The binder, an antibody Fv, covered a hydrophobic pocket on the bacterial peptidyl-prolyl cis-trans isomerase cyp18, together with the largely polar loops around its rim. All structures and binding outcomes described here were computed rather than measured.

Target sequence: MSTVELNTSAGRIVLELNDAEAPKTVENFLAYVRSGHYDGTIFHRVISDFMIQGGGFTPDMQQKSTLAPIQNEADNGLRNDNYTVAMARTNDPHSATAQFFINVKDNAFLNHTSKTPNGWGYAVFGRVTEGQDVVDAIKGVKTGSSRGHQDVPVQPVVIESAKILG

Starting design: VH: QVQLQQSGPRLVRPSQTLSLTCAISGDSSSISTYAWSWIRQSPSRGLEWLGRTLYSSEWYNDYAVSVKSRITVNPDTSRNQFTLQLNSVTPEDTALYYCARQGDPFFDPYKQYWGQGTLVTVSS VL: QSALTQPASVSGSPGQSITISCTGTSSDIGLFNVVTWYQQHPDKAPKVLLYYVNRRRSGVSSRFSGSKSGNTASLTISGLQAEDQADYHCSSFSVEEPLVFGGGTKLTVL

Folding the sequences together gives this model.
């Protein structure tokens, strides 16, 4: 069971990862953590009754380069329940790279129902074990538009560092 | 910015095939990156989603149950366009037809771009 | 086919509040938190007003608000103005189709 610490401008968040259920997703996430990819990225998309999303953009809304996409592991039986962490992606179910989101509500509509574009869902690969109050503070920040993106925190919420814990 | 330009006949006889084209221009986005839909509008039925094409390792088509026996939506990557073919039309298929580019329904629902609409009349 | 159900028309006077309902089922609005509202002026394509039930698109007035209870979503327009006269549509994701629409509501500003 791998554990990652996110030190953010809003406080400390600790994620416990599902190595057994989401092995490719966890390996991919840890690769980004080890390379320092998440350091200096923001939670660029915050919707208080849905999720907080980050790991792809710097505070000036520039998207960072990524490794190759990974296979979607949403068929692993894990659910998009409150305080779980899952991979963001495009319409292509197998397009996840670096971006992730933390559910701030039980989002059952994101769960896998079939191996089709409509039903693939979003791959849960961990949960928040410390800092749920930090996540709750982030979900409530003021948001607006920035460079064609909606729901962007007006005051950036920065992931100052991401580290693998012992 | 992306622009969607529709073309095709405005009058079609019953039992014939309605064919419309949606040409994509502007923005550098690839047809294989997004979902591309046909939606029609009539006074009696309002807006109706007819079907879409999207790329996910291969091209997928989803069609509305009401038309799935008669509809084909085809991507054309070489011309950067996609088409609607609706077979065996009746006067009930008279509508204003829109093409649209749609973002991810769960993460980008506001990213929608619609064509100008093509009024197609089905009558003898 | 049972699309989402909207009233055919609604009217109000300037300054009033009006509400437009959009009723679906447990297979669409009741299951998914992905209700979109569109405004459509004559001879124009629909434009997104709200998404995720209650989020306003950039540039949309705070007079427009949304809510959902069970299988019913609602669009409320407060402080009604002449330019609000338009057709309003709702849509949702469903288990069977990625996009289902309501029948549309014509709003008349008296």

Binder residues are marked HC (heavy chain) or LC (light chain), and unmarked residues belong to the target. Numbering runs sequentially along each chain and follows no antibody scheme. The pocket was lined by F50, M51, F101, L110 and Y122, with R45 at its edge. The starting design served as the first lead.

## Mutant 1

HC D104M + HC F106L + HC F107R altered CDR-H3. The aspartate had hydrogen-bonded to Y122, HC F106 had touched F109, L110 and Y122, and HC F107 had filled the pocket. These swaps were predicted to be highly detrimental to binding. Leucine partly occupied the pocket, methionine lay against T90 and N91, and arginine kept only a backbone hydrogen bond to R45. Losing both rings probably cost more packing than leucine restored.

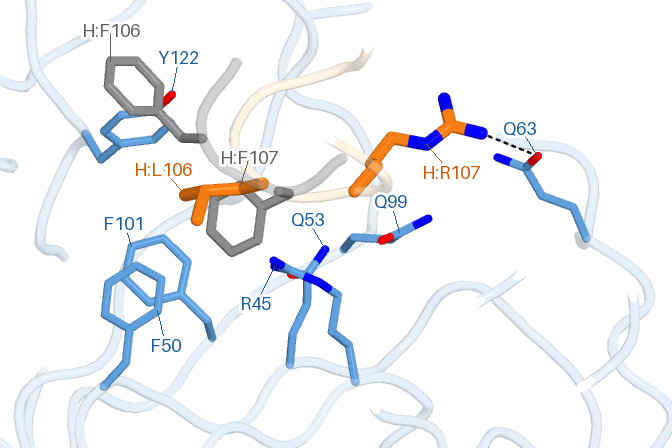
HC F106L + HC F107R near R45, F50, F101 and Y122, with old side chains gray, new ones orange and target residues blue. These views use one predicted model apiece and draw its polar contacts as dashes; the description keeps to bonds found in a majority of the models.

## Mutant 2

In HC Y60R + LC Y51F + LC R55F, the first tyrosine had rested on P117, the second had contacted Q150 and D151, and the arginine had engaged I47, S48 and D49. Predicted affinity was lost. Neither tyrosine's replacement held a steady contact, while LC F55 turned to F50 and F109. This packing apparently did not repay the lost hydrogen bonds and salt bridge.

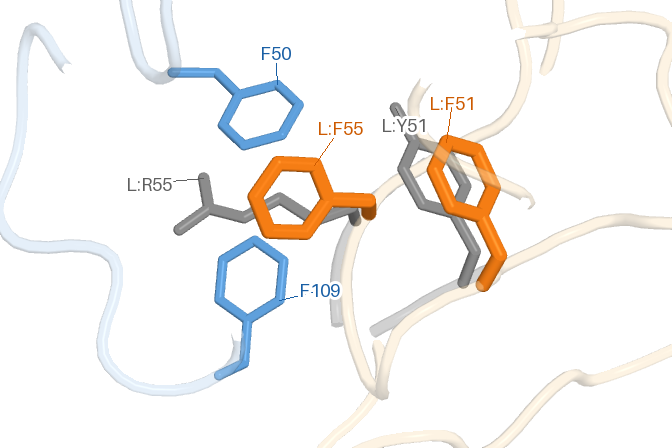
LC R55F + LC Y51F, shown with F50 and F109.

## Mutant 3

LC N33F + LC Y52E replaced an asparagine that grazed K105 and F109 and a tyrosine that hydrogen-bonded to R45 while covering I47 and F50. In modelled binding, this was a large step backward from the current lead. Glutamate formed a salt bridge with R45, but phenylalanine found no stable partner. Uncovering I47 and F50 may have outweighed the new charge pair.

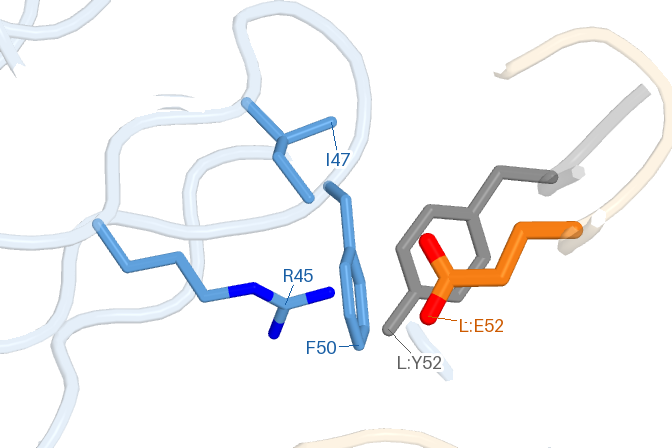
LC Y52E beside R45, I47 and F50.

## Mutant 4

HC S57I + HC F107W + LC N54E changed the pocket phenylalanine and two residues that only brushed H94 and D49, respectively. The mutant was predicted to be affinity-reducing. Tryptophan retained most pocket contacts and isoleucine met H94, but LC E54 sat near D49, which lost its salt bridge to LC R55. Repulsion between the acids was a plausible cause, although the larger ring could not be excluded.

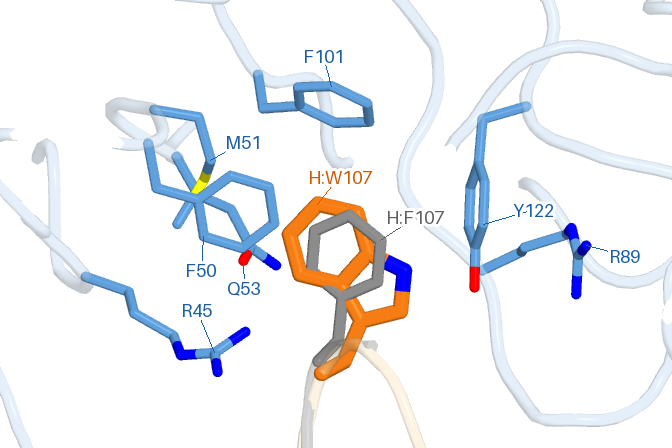
HC F107W among R45, F50, M51, F101 and Y122.

## Mutant 5

HC F107E + LC V95F exchanged the pocket ring for an acid and enlarged a CDR-L3 valine that scarcely reached N118. The pair was predicted to benefit binding and became the current lead. LC F95 lay against T113 and made a backbone hydrogen bond to N118. Glutamate gave up the pocket packing, but HC F106 shifted from F109 onto F50 and M51, probably compensating.

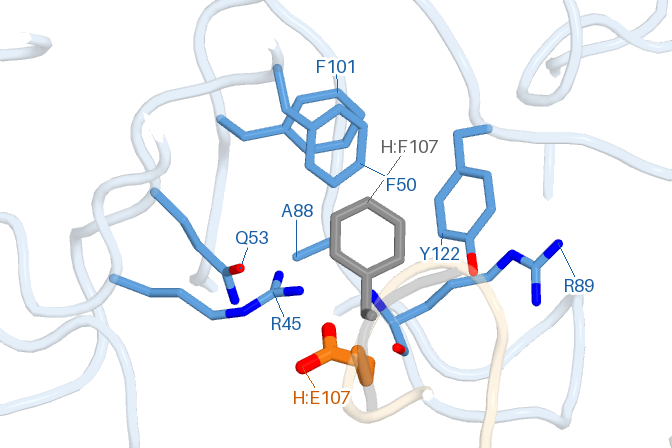
HC F107E with R45, F50, F101 and Y122.

## Mutant 6

LC R56H + LC P98H replaced an arginine whose backbone bonded to Q150 and a proline resting on N118. Computed affinity was essentially neither gained nor lost, and the swaps were not kept. The backbone bond, which needed no particular side chain, survived. HC and LC contacts otherwise changed little, and LC H98 traded packing on N118 for a hydrogen bond of seemingly similar worth.

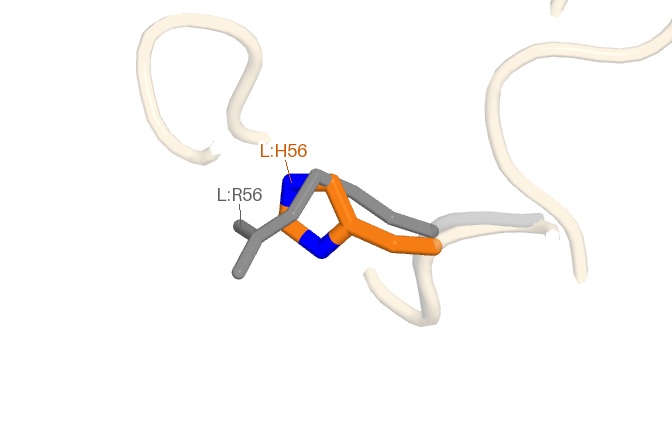
LC R56H, with no target residue close enough to be drawn.

## Mutant 7

HC Y60W + HC E107Y changed the tyrosine on P117 and the glutamate whose backbone bonded to R45. Predicted binding fell far below that of the current lead. Tryptophan touched T116 and P117, and the new tyrosine leaned on R45, while HC F106 lost M51 and A88. A second ring may have disturbed its neighbor's seating, though the contacts hardly explained so large a drop.

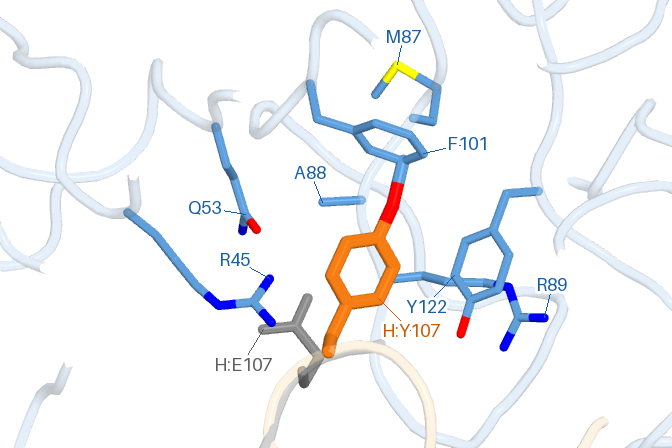
HC E107Y near R45, Q53, A88 and Y122.

## Mutant 8

In LC N33F + LC S58T, the asparagine had skimmed D49 and K105, and the serine had hydrogen-bonded to S145 and Q150. The prediction classed this mutant as roughly affinity-neutral, leaving the lead unchanged. Threonine preserved and extended the serine's contacts. LC F33 reached F50 and F109, but HC F106 withdrew from F50, M51 and A88, so gains and losses possibly cancelled.

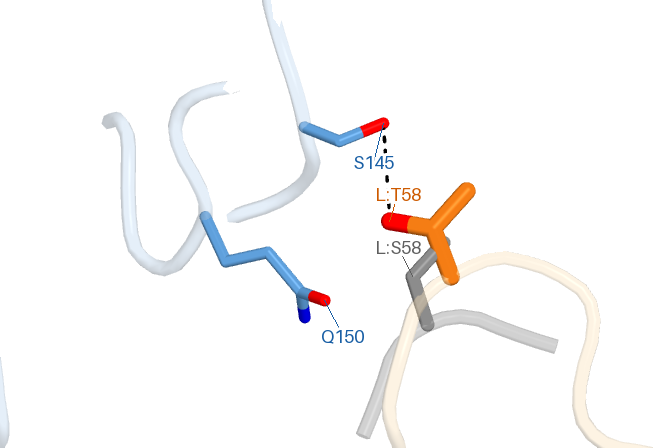
LC S58T beside S145 and Q150.

## Mutant 9

HC Q102L + HC F106R replaced a glutamine without lasting target contact and the phenylalanine then occupying the pocket. These swaps were predicted to be beneficial and were carried forward. Leucine also made no steady contact. Arginine, despite approaching the positive R89, lay along F109, L110 and Y122 and hydrogen-bonded to the backbones of F109 and N118. HC E107 gained a bond to Y122, and HC D108 a salt bridge with R45. This polar network probably outweighed the lost ring.

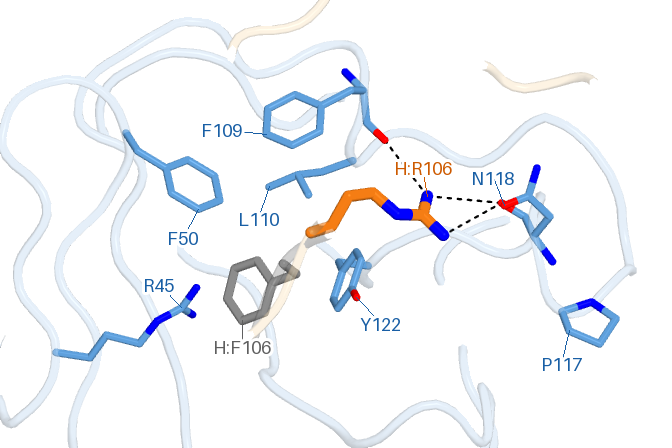
HC F106R among F109, L110, N118 and Y122.

## Mutant 10

HC R106F + LC F95V restored two starting residues, removing the arginine bonded to F109 and N118 and the ring touching F109 and T113. As a result, modelled affinity declined. Phenylalanine returned to the pocket, valine barely reached N118, and the bonds from HC E107 to Y122 and HC D108 to R45 disappeared. Refilling the pocket apparently could not replace these rim contacts.

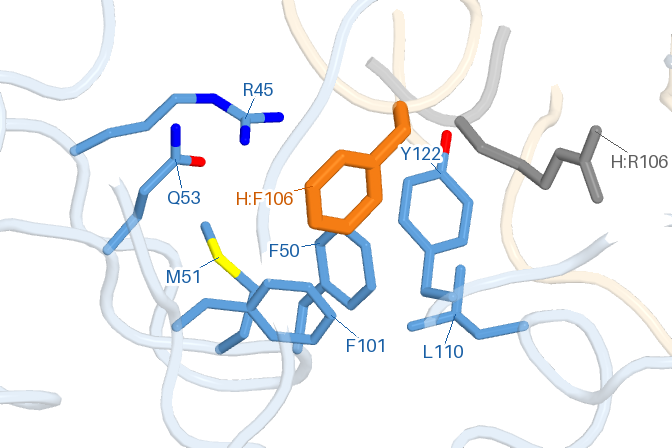
HC R106F with R45, F50, M51, F101 and Y122.

## Mutant 11

HC E107H + LC L31V + LC Y52M altered the glutamate bonded to R45 and Y122, a leucine with no steady partner, and the tyrosine contacting R45, I47 and F50. In predicted binding, this was a step backward. Histidine leaned on R45, valine grazed F109, and methionine kept only F50. The HC D108 salt bridge also broke, suggesting a cost from weaker polar engagement of R45.

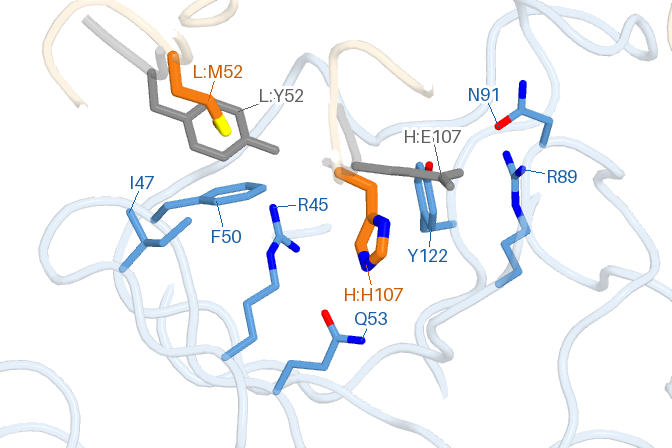
HC E107H + LC Y52M near R45, I47, F50 and Y122.

## Mutant 12

HC A35H + LC R55W replaced an alanine against N91 and an arginine that by then touched I47, hydrogen-bonded to T143 and paired with D151. The mutant was predicted to be strongly affinity-reducing. It could not be placed reliably on the target, so its contacts were unknown. Crowding near N91 and loss of the charge pair were both possible causes.

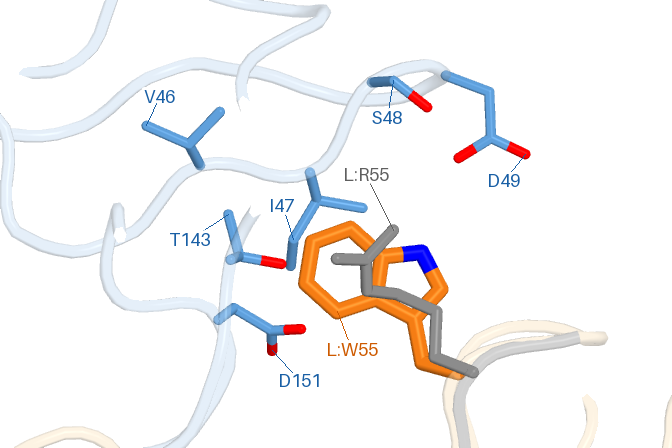
LC R55W laid onto the current lead's pose, near I47, D49, T143 and D151.

## Mutant 13

In HC E107F + HC Y110E + LC L31N, the glutamate had bonded to R45 and Y122, the tyrosine had contacted Q150, and the leucine had lacked a stable contact. The combination was predicted to improve binding and became the current lead. Phenylalanine filled the pocket, while HC E110 formed a salt bridge with R45 despite lying near the acidic D151. Asparagine found no partner. The gain probably came from uniting pocket packing with two acids, HC D108 and HC E110, on R45.

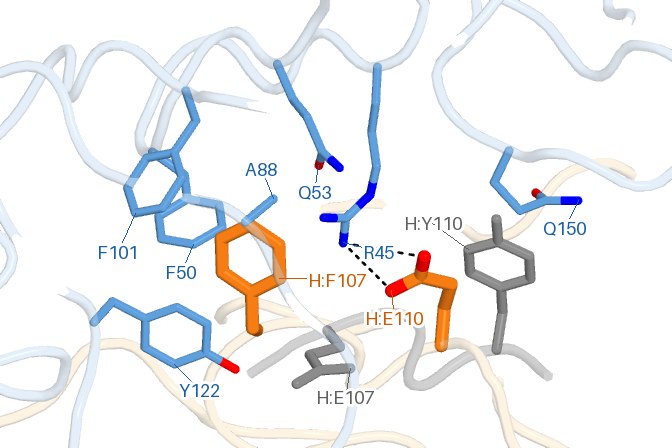
HC E107F + HC Y110E with R45, F50, F101, Y122 and Q150.

## Mutant 14

HC F107Y + HC E110Y added a hydroxyl to the pocket ring and replaced the glutamate paired with R45. Computed affinity was lost. HC Y107 hydrogen-bonded to Q53 but no longer touched M51, and HC Y110 only rested on Q150. Either the missing salt bridge or the burial of a polar hydroxyl could have been responsible.

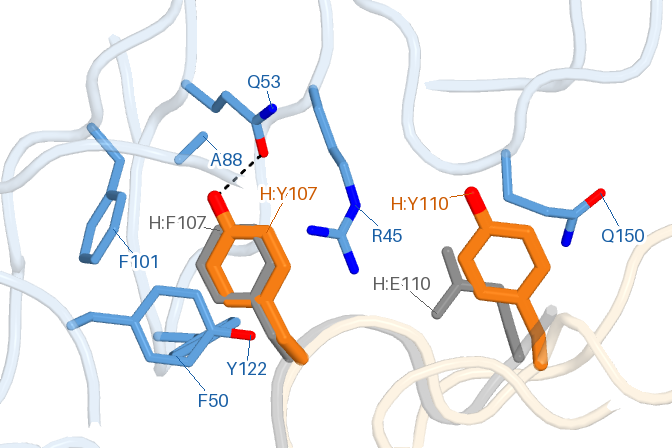
HC F107Y + HC E110Y with R45, F50, Q53 and Q150.

## The resulting design

Mutant 13 was the best design overall and was predicted to bind far better than the start. It carried HC Q102L + HC F106R + HC Y110E + LC L31N + LC V95F.

Final design: VH: QVQLQQSGPRLVRPSQTLSLTCAISGDSSSISTYAWSWIRQSPSRGLEWLGRTLYSSEWYNDYAVSVKSRITVNPDTSRNQFTLQLNSVTPEDTALYYCARLGDPRFDPEKQYWGQGTLVTVSS VL: QSALTQPASVSGSPGQSITISCTGTSSDIGNFNVVTWYQQHPDKAPKVLLYYVNRRRSGVSSRFSGSKSGNTASLTISGLQAEDQADYHCSSFSFEEPLVFGGGTKLTVL

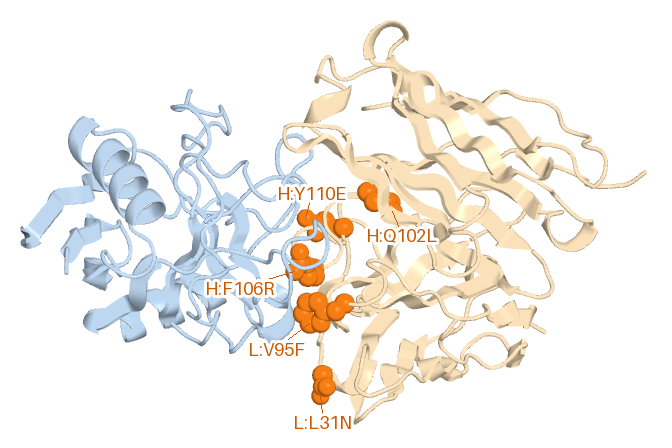
The final complex, with the target pale blue, the binder pale orange and side chains that differ from the start as orange spheres.

Because every mutant combined swaps, preferences at single positions remained inferences. The predictions favored an interface centered on CDR-H3: phenylalanine at HC 107 in the pocket, arginine at HC 106 bonding to the F109 backbone, and acids at HC 108 and HC 110 pairing with R45. Glutamate at HC 107 was also workable, whereas mutants carrying arginine, histidine, tyrosine or tryptophan there all fell behind.

Around the rim, the predictions favored aromatic side chains at LC 52 over I47 and F50, at LC 95 against F109 and T113, and at HC 60 on P117, with arginine at LC 55 near D49 or D151. They argued against stripping these rings or making LC 55 aromatic and, more tentatively, against an acid at LC 54 or added bulk at HC 35.